User: The target is the Rieske (2Fe-2S) protein from Hydrogenophaga: MTDWVDAGDASRLDAAGRTLVRIQGHQIVVFRSADTLHAIDDSCPHSGASLCTGRLDDSGHVKCPAHGLRFRLSDGRMAGSPKGAAALTARVYPVRVSDGVIQIQLGGDGG

The starting antibody Fv is: VH: EVQLVESGGGLVQPGGSLRLSCAASGFTSSNYAMTWVRQAPGKGLEWVSVILDKDLTFYADSVKGRFTISRHNSKNTLFLQMNSLRAEDTAVYYCARVQKQMYMDVWGQGTTVTVSS VL: DIQMTQSPSSLSASVGDRVTITCRASQSIYDDLNWYQQKPGKAPKLLIFAASKLQTGAPSRFSGSGSGTDFTLTISSLQPEDFATYYCQQYFDATSITFGQGTKLEIK

A model of the two together, with the target as the first chain:
């Protein structure tokens, strides 16, 4: 089942365009970028550093603060040259605002 | 005392192979990213390769597929395996410790690789 | 790859002069830029990281400025030991690090 889960009031995005949410055992950061919302695992897939503290650039990537790897918010793919075994992907989630509330689809079973 | 010491350079024919070593002392190298940077005679610095935590590696396009960076954590030693060497690989090869924000705060003295017939 | 172009390629200056060296990136790299000094026969030494932050132990006469595509290294009052080649290095793309071609500073 891919139900939408409430993740808090959308006003939490007002101050810095980002908010960290913890829902159902997931730690997810929601970013506003170019008037679009994106939800991505807070834990960098390389080292586990918090992406919530990372720099968001104008090409829609967040930069991990530990080693500077950049992840595209739309699909979580790592920017740069490698494909295959060296390429990392951060998990992204569908996100929306409904009636002033941030909602996220966690998707999949288990988790 | 924090130190990096390179070794393994020498004269090699085109198409040949060499393995460079970089022995670290005064710190645990597996706690850092480590990198190789080279400098051809009379030329500038050229990044070659980096190895991050959990042995995630990246390479400059000029060496991709020919060079392999690796490390042996119990020996506190970084390696660069260089295959299919070309004349343009002739350089002094430095190893360096990489801090956050990808700056190289400790460098070795370099080891010279000469690729010549 | 992100190309880093330094200007000038070389310069001569006198002790006490204010010296500026520039570095231009082929795209915005925000402040993801480091500066290194290399003396003849020696390994490079870090001077500046994150465009403007002075490395511990580097002389306070060195400063860095800029963001985006244009960056400057400044030596406020040149000393004889500043004879060296200076390199900028971007890390915006941590998977493909690049250096500028270098600026050789000669002291008259």
């Amino acid at each position: 089942m891919t139900d939408w889960v409430d993740a808090g009031d959308a006003s939490r995005l007002d101050a810095a365009g980002r908010t960290l949410v913890r829902i159902q055992g997931h730690q997810i950061v929601v970013f506003r970028s170019a008037d679009t919302l994106h939800a991505i695992d807070d834990s960098c897939p390389h080292s586990g550093a918090s992406l919530c503290t990372g720099r968001l650039d104008d090409s829609g990537h967040v930069k991990c603060p530990a080693h500077g790897l950049r992840f595209r918010l739309s699909d979580g793919r790592m920017a740069g040259s490698p494909k295959g075994a060296a390429a990392l992907t951060a998990r992204v989630y569908p996100v929306r605002v409904s009636d002033g509330v941030i909602q996220i689809q966690l998707g999949g079973d288990g988790g | 005392e924090v130190q990096l010491v390179e070794s393994g350079g020498g004269l090699v024919q085109p198409g040949g192979s060499l393995r460079l070593s970089c022995a670290a002392s005064g710190f645990t190298s597996s706690n850092y990213a480590m990198t190789w940077v080279r400098q051809a005679p009379g030329k500038g610095l050229e990044w070659v390769s980096v190895i991050l935590d959990k042995d995630l590696t990246f390479y400059a396009d000029s060496v991709k597929g020919r060079f392999t960076i690796s490390r042996h954590n119990s020996k506190n030693t970084l390696f660069l395996q260089m295959n299919s060497l070309r004349a343009e690989d002739t350089a002094v090869y430095y190893c360096a410790r990489v801090q956050k924000q990808m700056y190289m705060d400790v460098w070795g003295q370099g080891t010279t690789v000469t690729v010549s017939s | 790859d992100i190309q880093m172009t330094q200007s000038p390629s070389s310069l001569s200056a006198s002790v006490g002069d204010r010296v500026t060296i520039t570095c231009r990136a082929s795209q915005s790299i925000y402040d993801d830029l480091n500066w290194y000094q290399q003396k003849p026969g020696k390994a490079p030494k870090l001077l500046i990281f994150a465009a403007s932050k002075l490395q511990t132990g580097a002389p306070s006469r060195f400063s860095g400025s800029g963001s985006g595509t244009d960056f400057t290294l400044t030596i406020s009052s040149l000393q004889p030991e500043d004879f060296a080649t200076y390199y900028c290095q971007q890390y915006f793309d941590a998977t493909s690090i690049t250096f500028g071609q270098g600026t050789k500073l000669e002291i008259k």

How does it sit on the target?

Model: All structures and outcomes here are computed, and none is measured. H: and L: mark the binder's heavy and light chains, numbered sequentially, while bare names such as H46 and L69 belong to the target.

The heavy chain covers a patch of loop histidines and nonpolar residues. In CDR-H2, H:L52 rests against H46, H67 and L69, H:D53 and H:L56 meet H46, and H:F58 lies on L69, M78 and P82. H:M102 in CDR-H3 touches H67.

The light chain faces charged strands. In CDR-L1, L:Y30 lies over R55 and D57, L:D31 pairs with R55, and L:D32 pairs with both R55 and K63. In CDR-L3, L:F92 meets R70, L:A94 meets G68, and L:T95 reaches G80 through P82. This design is the template until a mutant beats it.

User: Is the H:L52I mutant worth pursuing for binding?

Model: No, it is predicted to bind worse. Leucine touches H46, H67 and L69, but isoleucine keeps only H67, and the neighboring H:D53 loses its backbone hydrogen bond to H46. The two side chains are equal in size, so branching closer to the backbone probably fits this spot poorly.

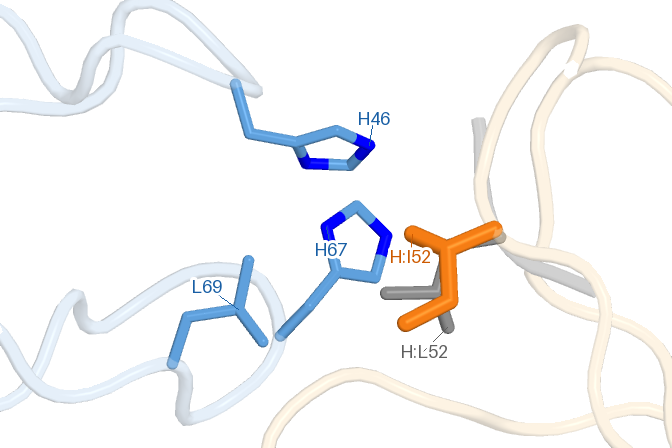
The H:L52I swap near H46, H67 and L69, with the old side chain gray, the new one orange and target residues blue. Here and below, any dashes link polar atoms that lie close in one sampled model; a bond that most other predictions lack is treated as absent in the text.

User: Is L:Y30D a gain-of-affinity swap?

Model: No, it reduces predicted affinity. The tyrosine covers R55 and D57 and hydrogen-bonds to the backbone of D58. Aspartate gives all that up and puts a negative charge near the acidic D58, which likely repels it. L:T95 also slips off G80.

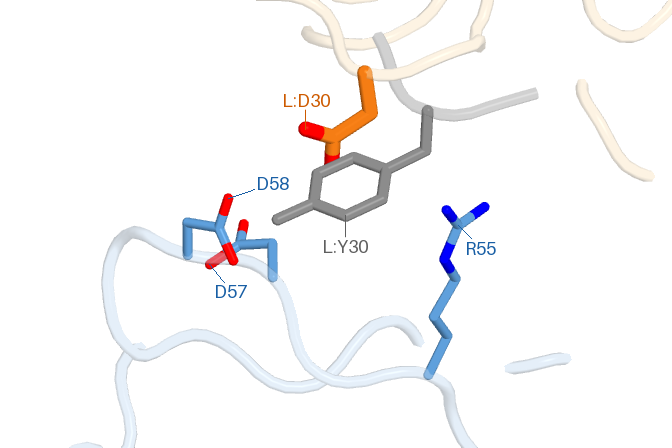
The L:Y30D swap with R55, D57 and D58.

User: Does the L:D93N mutant outperform the template?

Model: No, they perform alike in the prediction. This CDR-L3 aspartate only grazes R70 and G80, whereas asparagine hydrogen-bonds to R70. The backbones of L:Y91 and L:F92 gain bonds to K63, but L:F92 loses its bond to R70. The changes may offset one another, and the template stays.

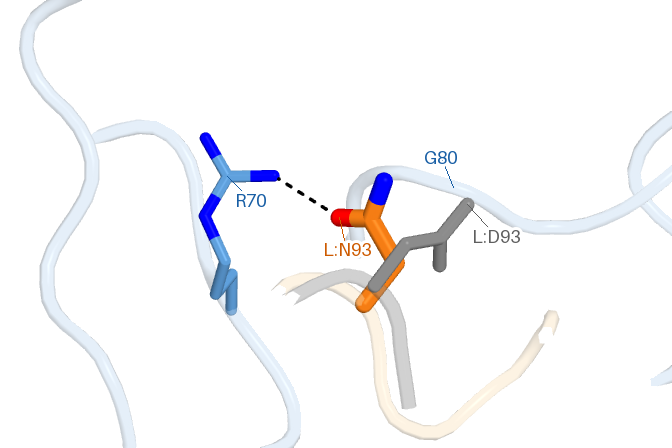
The L:D93N swap with R70 and G80.

User: Does L:F92N leave binding intact?

Model: No, it impairs predicted binding. Asparagine preserves the backbone hydrogen bond to R70 but loses the ring's contact with that residue. Arginine offers a flat head and a hydrocarbon stem to lie against, and a short polar side chain seems unable to use them.

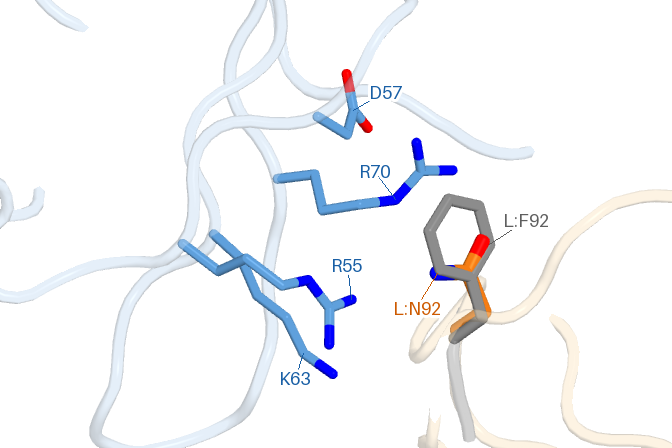
The L:F92N swap with R55, D57, K63 and R70.

User: Does H:D53E make this a weaker binder?

Model: No, modelled binding is about unchanged. Both residues bond to H46 through their backbone. Aspartate also leans on H46, while the longer glutamate leans on H67 and hydrogen-bonds to it. L:Y91 gains a backbone bond to K63. The extra bonds bring no clear benefit, so aspartate stays.

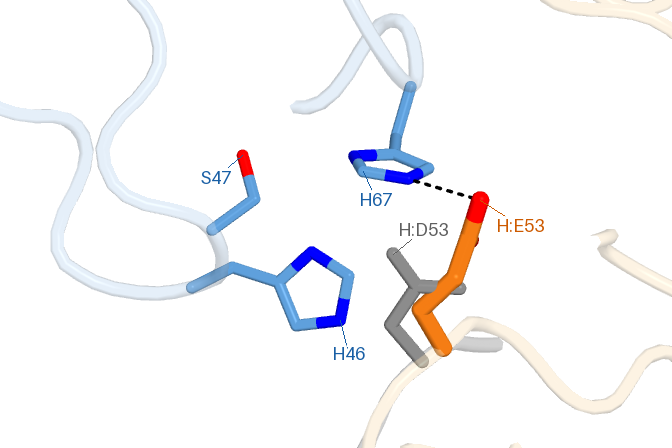
The H:D53E swap with H46, S47 and H67.

User: What happens to binding if we go with L:A94V?

Model: It is predicted to improve. Alanine touches only G68, while valine's two extra methyl groups extend the contact to L69. H:L52 loses its own contact with L69, but the added nonpolar surface at the light chain position appears to outweigh that. This mutant becomes the template.

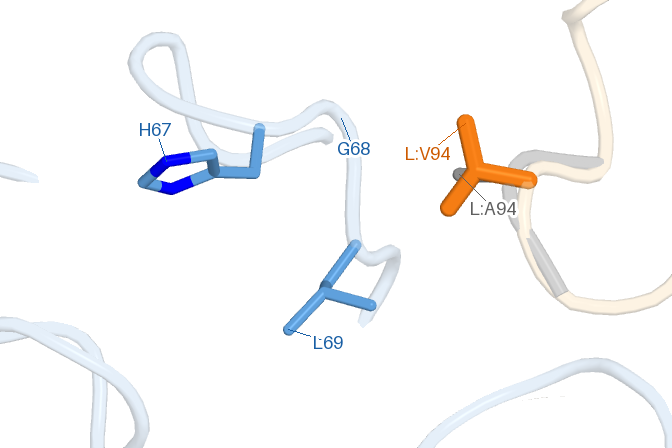
The L:A94V swap with H67, G68 and L69.

User: Is the H:D53P mutant worth pursuing for binding?

Model: Yes, it is predicted to bind better. In the current template, the aspartate has a backbone bond to H46 and both touches and hydrogen-bonds to H67. Proline gives up the H67 bond, keeps the one to H46 and nestles against both histidines. H:L52 and H:L56 also gain contact with L69. The rigid ring may hold CDR-H2 in a shape that suits this patch. The template now carries L:A94V and H:D53P.

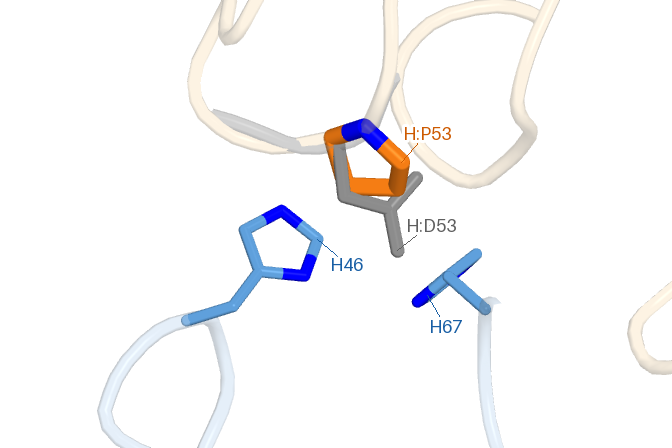
The H:D53P swap with H46 and H67.

User: Is L:Y91R a gain-of-affinity swap?

Model: No, computed affinity falls. Tyrosine and arginine make the same backbone hydrogen bond to K63 from CDR-L3, so the contacts don't explain the drop. A positive charge near that lysine could be unfavorable.

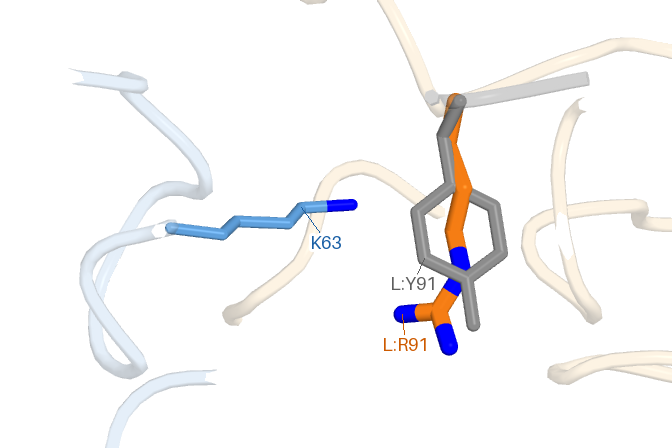
The L:Y91R swap with K63.

User: Does the H:T57S mutant outperform the template?

Model: No, they are expected to bind alike. This CDR-H2 threonine just brushes K83 and A85, and serine just brushes A86. At the rim of the interface, one methyl group seems to matter little. Threonine stays.

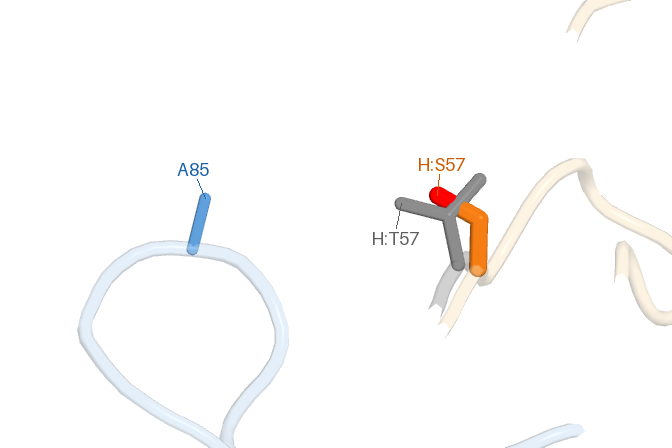
The H:T57S swap with A85.

User: Does L:F92T leave binding intact?

Model: No, predicted binding suffers. Threonine loses both the side-chain contact and the backbone bond with R70, and only skims R55, K63 and R70. L:D93 gains a salt bridge to R70, while L:D31 loses its bridge to R55. Like asparagine, threonine is probably too short to replace the ring.

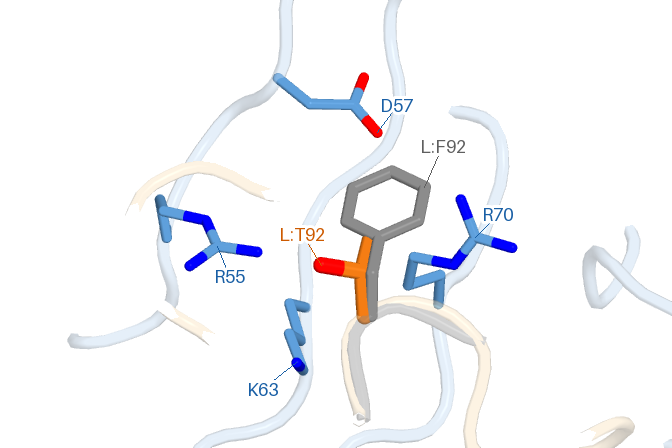
The L:F92T swap with R55, D57, K63 and R70.

User: Does L:D32G make this a weaker binder?

Model: Yes, far weaker in the prediction. The aspartate forms salt bridges with both R55 and K63, and glycine makes no lasting contact with the target. One carboxylate serving two positive residues appears to be a main anchor, and glycine may also loosen CDR-L1.

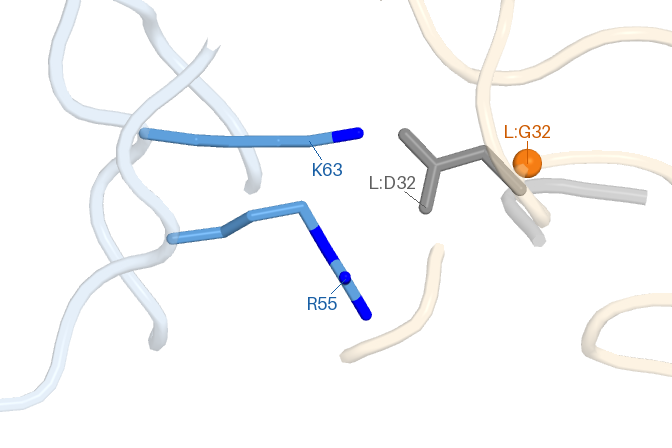
The L:D32G swap with R55 and K63.

User: What happens to binding if we go with L:D32Y?

Model: Modelled binding gets weaker. Tyrosine lies against R55 and K63 and hydrogen-bonds to R55, but both salt bridges are gone. L:F92 gains contact with D57 and K63, and its backbone bond moves from R70 to K63. The loss is milder than with glycine, which suggests that filling the space helps but cannot replace the charge.

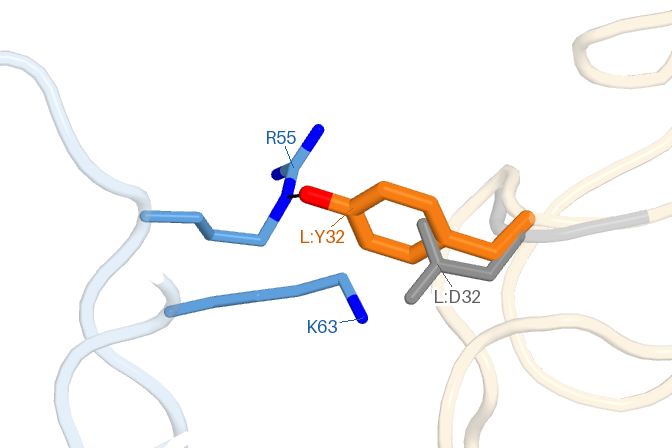
The L:D32Y swap with R55 and K63.

User: Is the L:Q55F mutant worth pursuing for binding?

Model: Not for binding, which is predicted to stay about the same. Neither glutamine nor phenylalanine at this CDR-L2 position holds any contact with the target, so the ring presumably has nothing there to engage. The template keeps glutamine.

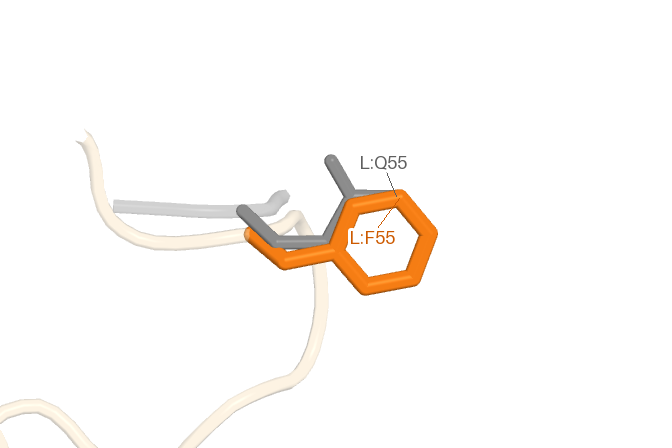
The L:Q55F swap, with no target residue close enough to be drawn.

User: Is L:F92A a gain-of-affinity swap?

Model: No, it lowers expected affinity. Alanine comes only faintly into contact with K63 and R70, losing the ring's hold on R70 and the backbone bond too. As with threonine, L:D93 picks up a salt bridge to R70, and again that does not make up the loss.

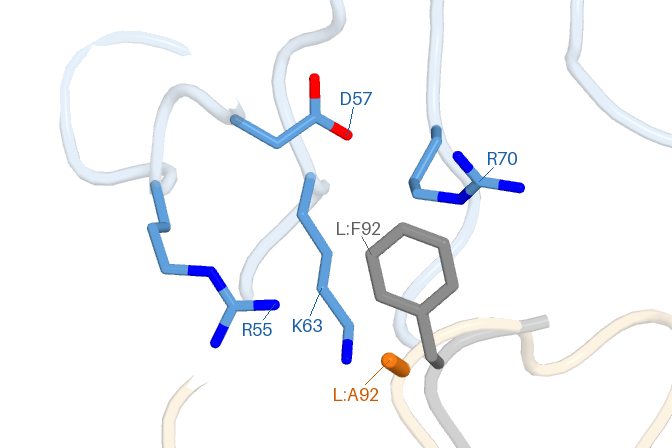
The L:F92A swap with R55, D57, K63 and R70.

User: Does the L:F92M mutant outperform the template?

Model: No, their predicted binding is similar. Methionine lies against R70 and keeps the backbone bond, just as phenylalanine does. Set beside asparagine, threonine and alanine, this suggests the position needs a large nonpolar side chain, which need not be aromatic. Phenylalanine stays.

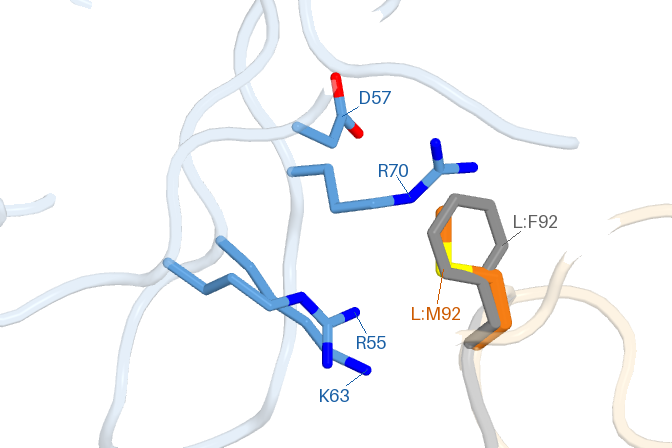
The L:F92M swap with R55, D57, K63 and R70.

User: Does H:K100G leave binding intact?

Model: Yes, and it is predicted to improve it. This CDR-H3 lysine only grazes P65, A66 and H67, and glycine only grazes the latter two. The difference appears next door, where H:Q101 gains a hydrogen bond to K63 and settles against K63 and G68. Glycine's flexibility may let the loop fit closer, and shedding a positive charge near a basic surface could also help. The swap joins the template.

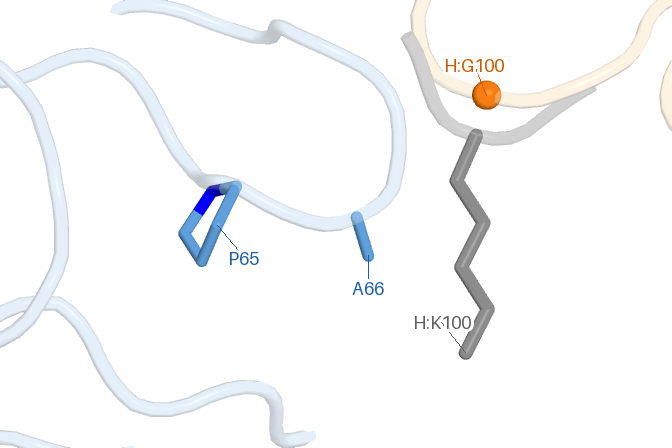
The H:K100G swap with P65 and A66.

User: Does H:Q101Y make this a weaker binder?

Model: Yes, weaker in the model. Glutamine touches K63, H67 and G68 and hydrogen-bonds to both K63 and the backbone of P65. Tyrosine spreads further, adding close contact with P65 and A66, but makes neither bond. The amide's polar pairing seems to count for more than broader coverage.

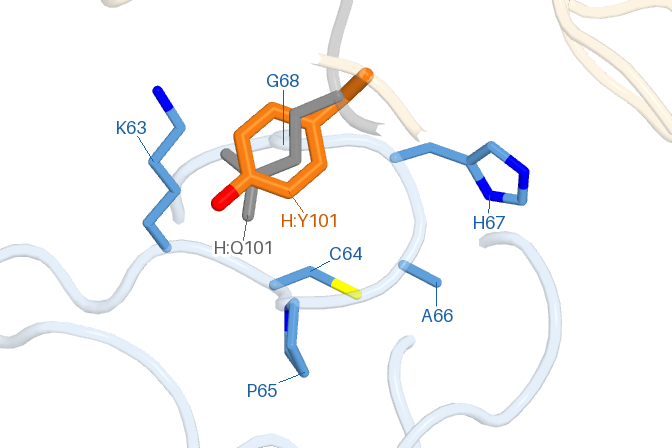
The H:Q101Y swap with K63 and the stretch from C64 to G68.

User: Which design comes out best overall?

Model: The template carrying L:A94V, H:D53P and H:K100G. It is predicted to bind far better than the start, and its interface is modelled with confidence.

Its sequence is: VH: EVQLVESGGGLVQPGGSLRLSCAASGFTSSNYAMTWVRQAPGKGLEWVSVILPKDLTFYADSVKGRFTISRHNSKNTLFLQMNSLRAEDTAVYYCARVQGQMYMDVWGQGTTVTVSS VL: DIQMTQSPSSLSASVGDRVTITCRASQSIYDDLNWYQQKPGKAPKLLIFAASKLQTGAPSRFSGSGSGTDFTLTISSLQPEDFATYYCQQYFDVTSITFGQGTKLEIK

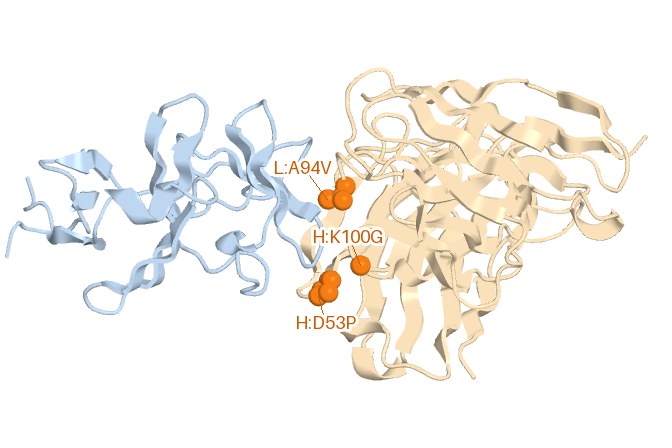
The whole final complex, with the target pale blue, the binder pale orange and the side chains changed from the start as orange spheres.

User: So what does this target want from a binder?

Model: On the charged strands, the predictions favor aspartate at L:D32, bridging R55 and K63. L:D31 adds a second bridge to R55, though it is never swapped. Beside them, they favor tyrosine at L:Y30 over R55 and D57, and a large nonpolar residue at L:F92, phenylalanine or methionine, against R70.

Around H46, H67, G68 and L69, they favor snug nonpolar shapes: leucine at H:L52, proline at H:P53 and valine at L:V94, with the unswapped H:L56 and H:F58 completing the cover. In CDR-H3, they favor glycine at H:G100 beside a glutamine at H:Q101 that bonds to K63 and P65.

They disfavor removing the L:D32 charge, placing an acid at L:Y30 near D58, putting arginine at L:Y91 and shortening L:F92. They also count against isoleucine at H:L52 and trading the H:Q101 amide for tyrosine's bulk. The swaps at H:T57, L:Q55 and L:D93, where the original residues make little or no contact, leave predicted binding about where it is.